Biochemist: The target is glutamate-ammonia-ligase adenylyltransferase from Thalassolituus, possibly just one domain, and the binder is a nanobody.

Target sequence: MDKFTRNYLIVLSSLLLIGLVWYFYESPEVAKLNSALSNNAEVAAYPYRFRVFKVENGVATMGTPRSPAFAASQALVLLFPELKGVPVGAPEMFAAQQRMAEIQSKAGSIVMGFDAVSSVKWQLDEGWLRSNGVNPELL

Starting nanobody: QVQLVESGGGLVQAGGSLRLSCAASGINFRLVNMAWYRQDPGKQRALVARILSIDIIKYDDSVKGRFTISRDNAKNTVHLQMNSLKPEDTAVYYCNARDFWPDEEYWGQGTQVTVSS

Computed backbone of the complex, before any changes:
């Protein structure tokens, strides 16, 4: 392998590694908050991973599987396939919605329990939607 | 419909006490984070005390040791016991509820607290 080919590959590999570090970087503050969420047994056991995306000026942006454009019942069918075809008013759908509300509320309160966090902003988890075959741009 | 109704404000002499109450309806109270804010003329509302649904409590430094926040999930009420009141505690006090399901924030109409010297 000649010098020019080797040096070119070294540069490209280094740029790729830098890009991967940047892509996967999580600040120590965000990591601490997400560790707190993972250490709560009830939150950690829920099939949707409630987590902090970023903290800016005391505002924690957190992911949620629902929004005004993507209802909790739609998200629940993705999380629990046995709910497919169950009406929104059925007892098992109501109980599942109540459980999601409990877990989301607990996750938000755990995060707000940290001094560095003054408020939580909820954001529809578009990455999660895409991983489940839902195009968030069509919402 | 969500309603927050404050009560217990009024006029009191310095060194006195007041107990503010806020009755909440139309929300799942046990999941909601409750707080008291105050507003001085020409300023933004400022946090006085907050009690999270997981019973973590935070006070503004100026009221620590004098004010106590508590919640009663059976009656859907939050209280602020205000002891050793000072003239600088004079403000309109607002009940606040932060609900994460739905993702909303609610305010009461406010109750005036006036502390005379």
């Amino acid at each position: 392998m000649d010098k020019f080919t080797r040096n070119y590959l070294i540069v490209l590999s280094s740029l790729l590694l830098i890009g991967l570090v940047w892509y996967f970087y999580e600040s120590p503050e965000v990591a601490k908050l997400n560790s707190a969420l993972s250490n709560n047994a009830e939150v950690a056991a829920y099939p949707y991973r409630f987590r902090v995306f970023k903290v800016e000026n005391g505002v924690a942006t957190m992911g949620t599987p629902r929004s005004p454009a993507f209802a909790a019942s739609q998200a629940l069918v993705l999380l629990f396939p046995e709910l497919k075809g169950v009406p929104v008013g059925a007892p098992e759908m109501f109980a599942a919605q109540q459980r999601m509300a409990e877990i989301q509320s607990k996750a938000g309160s755990i995060v707000m329990g940290f001094d560095a966090v003054s408020s939580v902003k909820w954001q529809l988890d578009e990455g999660w939607l895409r991983s489940n075959g839902v195009n968030p741009e069509l919402l | 419909q969500v309603q927050l109704v404050e009560s217990g404000g009024g006029l009191v002499q310095a060194g006195g006490s007041l107990r503010l109450s806020c009755a909440a309806s139309g929300i799942n109270f046990r999941l909601v984070n409750m707080a008291w804010y105050r507003q001085d003329p020409g300023k933004q509302r400022a946090l006085v005390a907050r009690i999270l649904s997981i019973d973590i409590i935070k006070y503004d430094d100026s009221v620590k040791g004098r004010f106590t926040i508590s919640r009663d999930n059976a009656k859907n009420t939050v209280h602020l016991q205000m002891n050793s009141l000072k003239p600088e505690d004079t403000a309109v006090y607002y009940c606040n509820a932060r609900d994460f399901w739905p993702d909303e924030e609610y305010w009461g109409q406010g109750t005036q607290v006036t502390v005379s010297s």

Where is the site?

Structural biologist: Mainly along the target's helix from Gln97 to Gly113, plus the strand carrying Val120 and Trp122 and nearby loops. Numbering is sequential along each chain, with no antibody scheme. All structures and changes in binding here are predictions, not measurements.

Biochemist: What does Arg30→Thr + Arg98→Phe do to the nanobody?

Structural biologist: It brings a large predicted loss. Arg30 in CDR1 forms a salt bridge with target Glu102, and Arg98 in CDR3 hydrogen-bonds to target Val120's backbone. Neither new side chain is charged, and the candidate cannot be placed reliably.

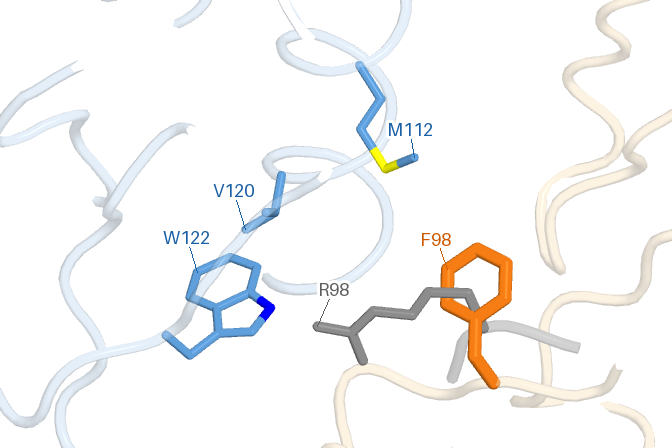
Arg98→Phe near target Met112, Val120 and Trp122, with the old side chain gray, the new one orange and target residues blue. In every panel, a dashed line is a polar contact in that particular model; the text counts only contacts that most of the models share.

Biochemist: And Arg30→Gln + Asn33→Asp?

Structural biologist: That ranks far lower. Glutamine cannot form the salt bridge to target Glu102, while aspartate changes a CDR1 hydrogen-bond partner of target Ser109. With the pose uncertain, I cannot separate their effects.

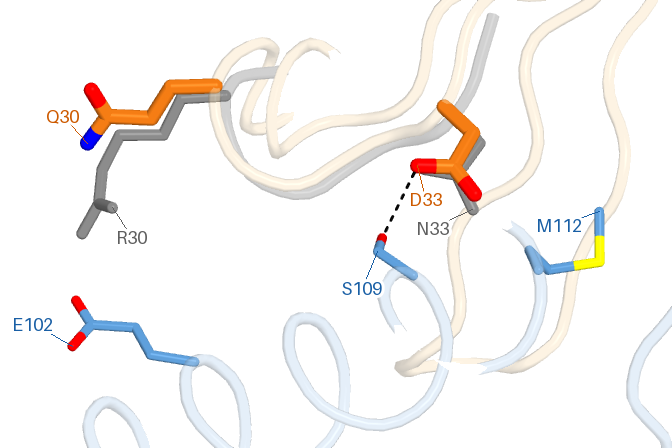
Asn33→Asp and Arg30→Gln beside target Glu102, Ser109 and Met112.

Biochemist: What about Trp101→Tyr + Asp103→Ile, in CDR3?

Structural biologist: The predicted effect is strongly negative, and no dependable complex emerges. Trp101 lies against target Arg66, Ala72, Met100, Ala101 and Gln104, a surface tyrosine may be too small to cover. Asp103's contact with target Trp122 is also at stake.

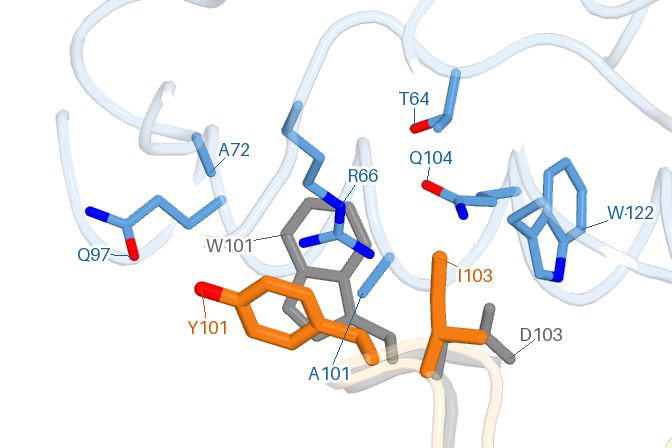
Trp101→Tyr and Asp103→Ile with target Arg66, Ala72, Gln104 and Trp122.

Biochemist: How does Leu52→Val + Phe100→Gln fare?

Structural biologist: Far worse in the ranking, with no clear binding mode. Leu52 in CDR2 and Phe100 in CDR3 both rest on target Met112, and the ring also meets target Ser105, Gly108, Val120 and Trp122. Shortening one and removing the other's ring plausibly weakens that packing.

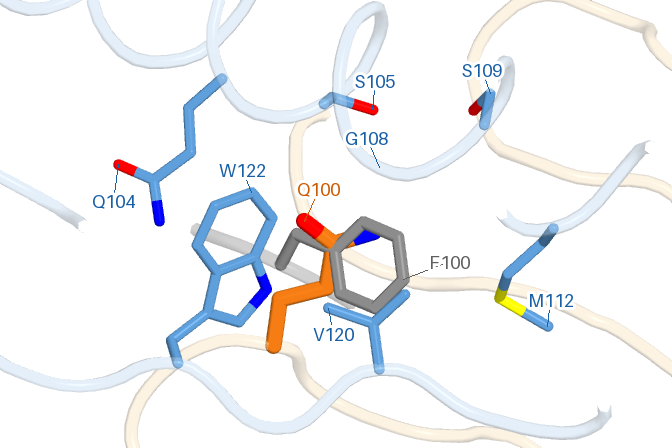
Phe100→Gln among target Gly108, Met112, Val120 and Trp122.

Biochemist: Leu31→Tyr + Asp103→Ser?

Structural biologist: This is expected to reduce affinity sharply. Leu31 in CDR1 leans on target Glu102, and Asp103 on target Trp122. Tyrosine adds bulk and serine removes charge, but the model is too uncertain to show which matters.

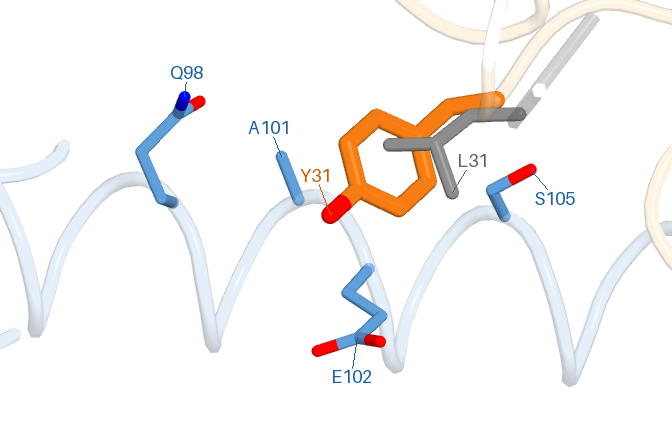
Leu31→Tyr beside target Ala101, Glu102 and Ser105.

Biochemist: What happens with Leu31→Thr + Lys58→Arg?

Structural biologist: A large predicted loss, without a trustworthy pose. Lys58 in CDR2 only grazes target Asp115, and arginine keeps its charge. The shorter, more polar threonine might fit target Glu102 less well than leucine, though that is inference.

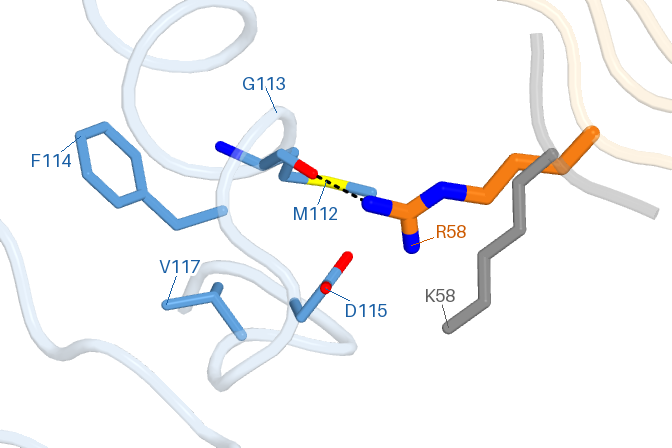
Lys58→Arg near target Met112, Phe114 and Asp115.

Biochemist: And Leu31→Val + Phe100→Tyr?

Structural biologist: The candidate ranks much lower. Valine shortens the reach toward target Glu102, and tyrosine adds a hydroxyl to a ring already close against target Gly108 and Trp122. Either could disturb the fit; the placement remains unresolved.

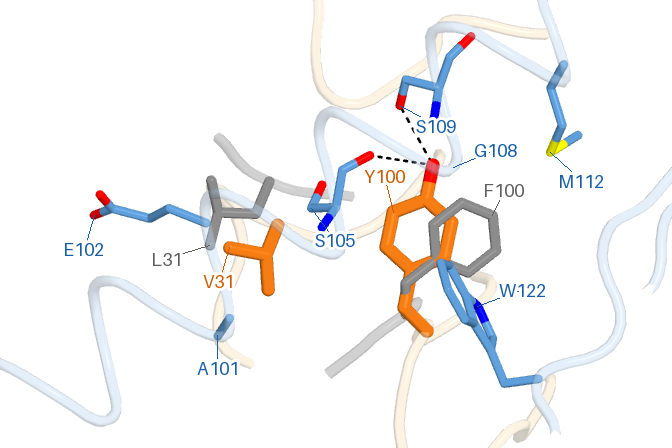
Phe100→Tyr and Leu31→Val with target Glu102, Gly108 and Trp122.

Biochemist: What about Asn33→Asp + Phe100→His?

Structural biologist: That gives a large predicted gain and becomes the working design. Asp33 keeps the hydrogen bond to target Ser109 and now packs against it too. His100 gives up target Met112 but retains the other contacts and hydrogen-bonds to target Trp122, whose backbone also gains a bond from binder Asp103. A compact ring that both packs and bonds seems to suit this spot. Neither edit earns sole credit, although Asp33's success here casts suspicion on its earlier partner, Gln30.

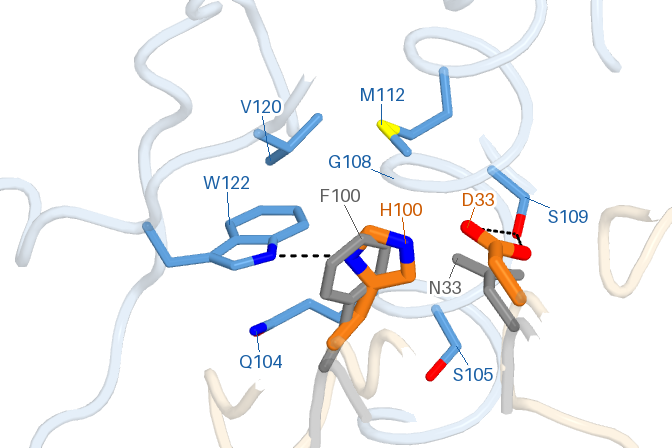
Phe100→His and Asn33→Asp with target Gln104, Ser109 and Trp122.

Biochemist: On that working design, what does Arg30→Lys + Arg98→Tyr do?

Structural biologist: It ranks lower, so neither edit stays. Tyr98 preserves the hydrogen bond to target Val120's backbone, but Lys30 makes no lasting target contact. Losing the salt bridge to target Glu102 is a likely cost: charge alone may not replace arginine's reach.

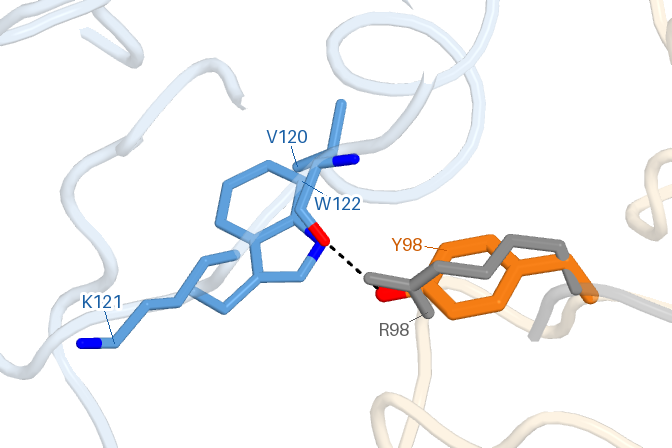
Arg98→Tyr beside target Val120, Lys121 and Trp122.

Biochemist: Leu31→Ile + Lys58→Gly?

Structural biologist: The predicted effect is heavily negative, leaving no credible pose. In the working design, Lys58 forms a salt bridge with target Asp115 and hydrogen-bonds to the backbone of target Met112 and Phe114. Glycine has no side chain to do this, and isoleucine also reshapes the contact with target Glu102.

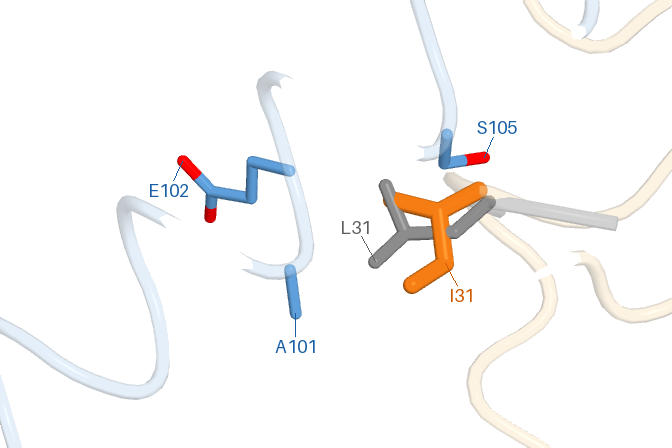
Leu31→Ile beside target Ala101, Glu102 and Ser105.

Biochemist: How about Leu52→Thr + Pro102→Tyr?

Structural biologist: This ranks better, and both edits enter the working design. Thr52 stays against target Ser109 while releasing target Met112. Binder Ser53 adds a backbone hydrogen bond to target Ser109, binder Ile54 reaches target Lys106, and binder Leu31 reaches target Ala101. Meanwhile, binder His100 leaves target Ser105, and binder Asp103 loses its bond to target Trp122's backbone.

Threonine's smaller size may let CDR2 settle against the helix. In CDR3, Pro102 only brushes target Arg66 and Tyr102 has no persistent contact, so contacts do not explain any contribution it makes.

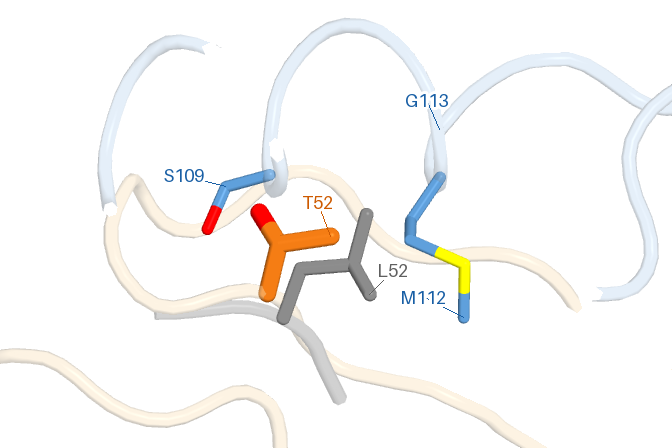
Leu52→Thr near target Ser109, Met112 and Gly113.

Biochemist: Next, Thr52→Glu + Trp101→Asp?

Structural biologist: These are expected to reduce affinity greatly, and the complex is poorly defined. Glutamate puts a charge where threonine fits against target Ser109. Aspartate removes the broad ring covering target Ala72, Met100 and Ala101, probably a poor exchange on a nonpolar patch.

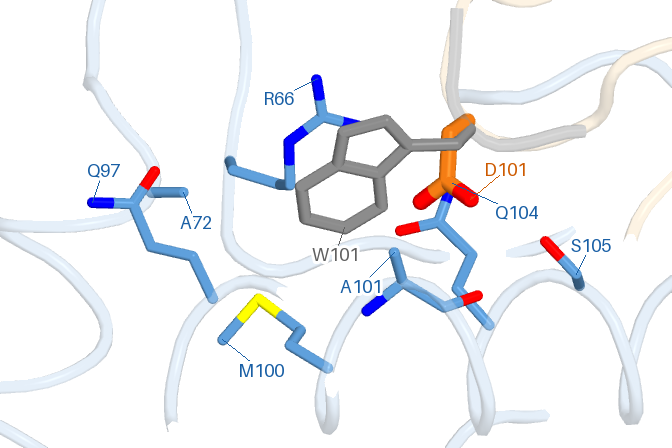
Trp101→Asp, overlaid on the earlier design's pose, with target Arg66, Ala72, Met100 and Ala101.

Biochemist: And Arg30→Lys + Thr52→Ile?

Structural biologist: The ranking is far worse. Lys30 hardly reaches target Glu102, forfeiting the salt bridge. Ile52 regains target Met112, yet binder Ser53 loses its hydrogen bonds to target Ser109, and binder Ile54 leaves target Lys106. The extra bulk may displace CDR2.

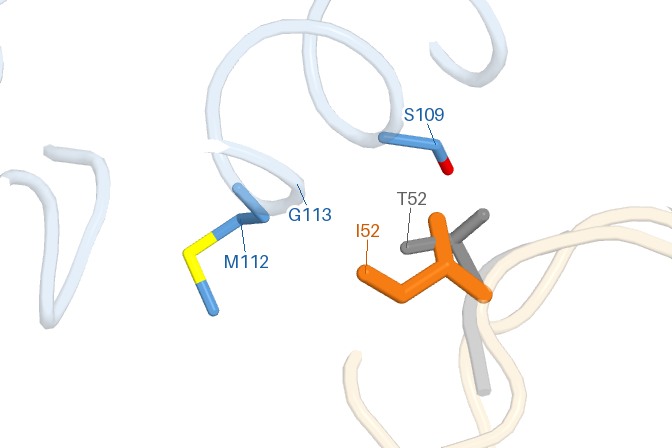
Thr52→Ile near target Ser109, Met112 and Gly113.

Biochemist: What does Asn28→Gly + Asp33→Glu do?

Structural biologist: It produces a large predicted loss. Asn28 in CDR1 only skims target Gln98, and glycine holds no contact. Glu33 still hydrogen-bonds to target Ser109 but packs against target Met112 instead. Binder Ser53 loses its backbone bond to target Ser109, and binder Ile54 leaves target Ile110. The longer acid may push CDR2 away, though glycine could also loosen CDR1.

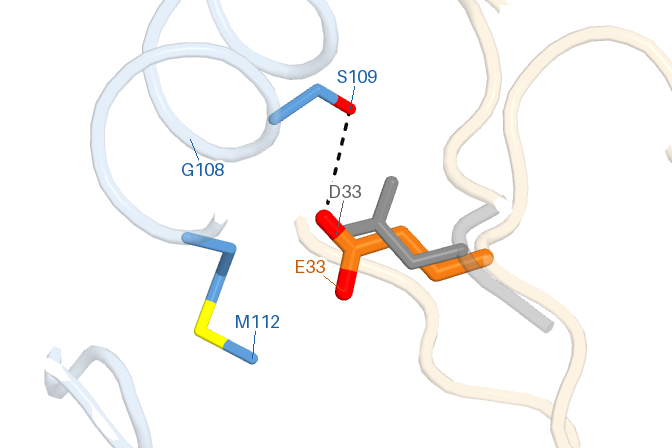
Asp33→Glu beside target Gly108, Ser109 and Met112.

Biochemist: Leu31→Ser + Ile54→Lys?

Structural biologist: That candidate ranks far lower and has no convincing placement. Serine offers little to replace leucine's packing on target Ala101 and Glu102. Ile54 sits against target Lys106, Ser109 and Ile110, where lysine could bring charge repulsion and poorer nonpolar contact.

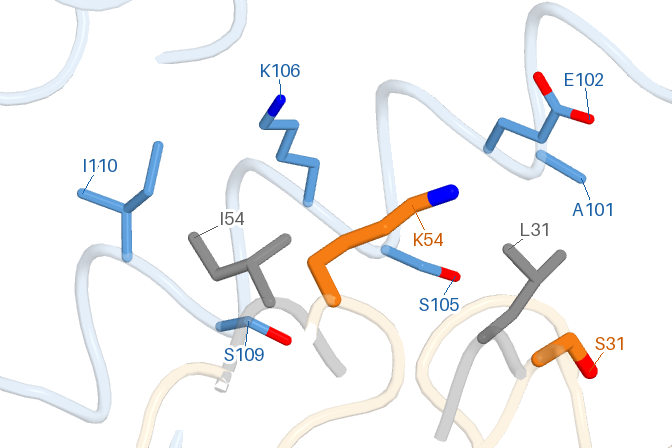
Ile54→Lys and Leu31→Ser with target Ala101, Glu102, Lys106 and Ile110.

Biochemist: And Leu31→Phe + Trp101→His?

Structural biologist: The predicted effect is strongly negative. Phe31 extends its packing to target Ser105, which binder His100 also regains, and binder Asp103 bonds to target Trp122's backbone again. However, His101 keeps only its backbone bond to target Arg66 and packing on target Ala101, while binder Ser53 loses its backbone bond to target Ser109. Losing tryptophan's coverage plausibly outweighs the additions.

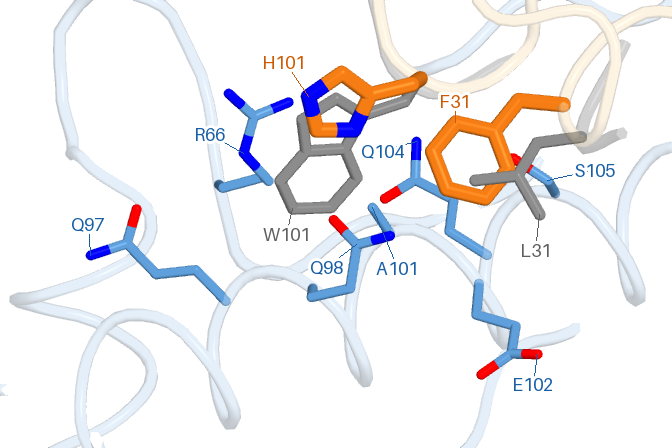
Trp101→His and Leu31→Phe with target Arg66, Ala101, Glu102 and Ser105.

Biochemist: Which design is best overall?

Structural biologist: The one carrying Asn33→Asp + Leu52→Thr + Phe100→His + Pro102→Tyr. It ranks far higher than the start, with a confidently predicted interface.

Final sequence: QVQLVESGGGLVQAGGSLRLSCAASGINFRLVDMAWYRQDPGKQRALVARITSIDIIKYDDSVKGRFTISRDNAKNTVHLQMNSLKPEDTAVYYCNARDHWYDEEYWGQGTQVTVSS

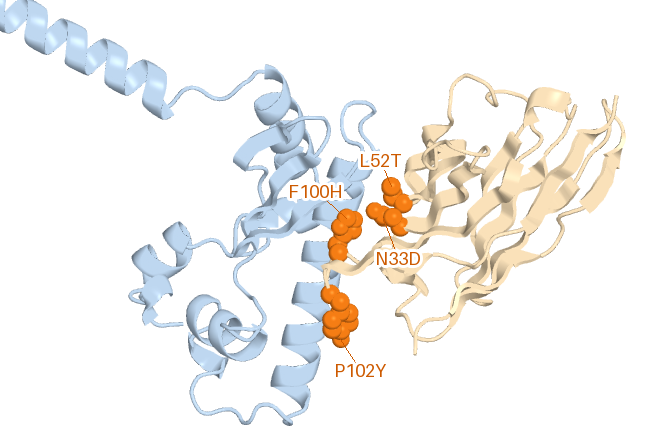
The whole final complex, with the target pale blue, the binder pale orange and side chains that differ from the start as orange spheres.

Biochemist: So what does this target want from a binder?

Structural biologist: The predictions favor a broad aromatic at binder position 101 and a compact, hydrogen-bonding ring at 100, beside target Trp122. Around target Ser109, they favor short polar side chains: binder Asp33, Thr52 and Ser53. Binder Leu31 and Ile54 supply nonpolar packing on the helix, and Arg98 bonds to the strand's backbone. Binder Arg30 and Lys58 pair with target Glu102 and Asp115.

Because edits come in pairs, individual preferences remain inferences. Still, the predictions argue against replacing the binder's Arg30 or Leu31, shrinking Trp101, lengthening Asp33, enlarging Thr52 or putting a positive charge at 54.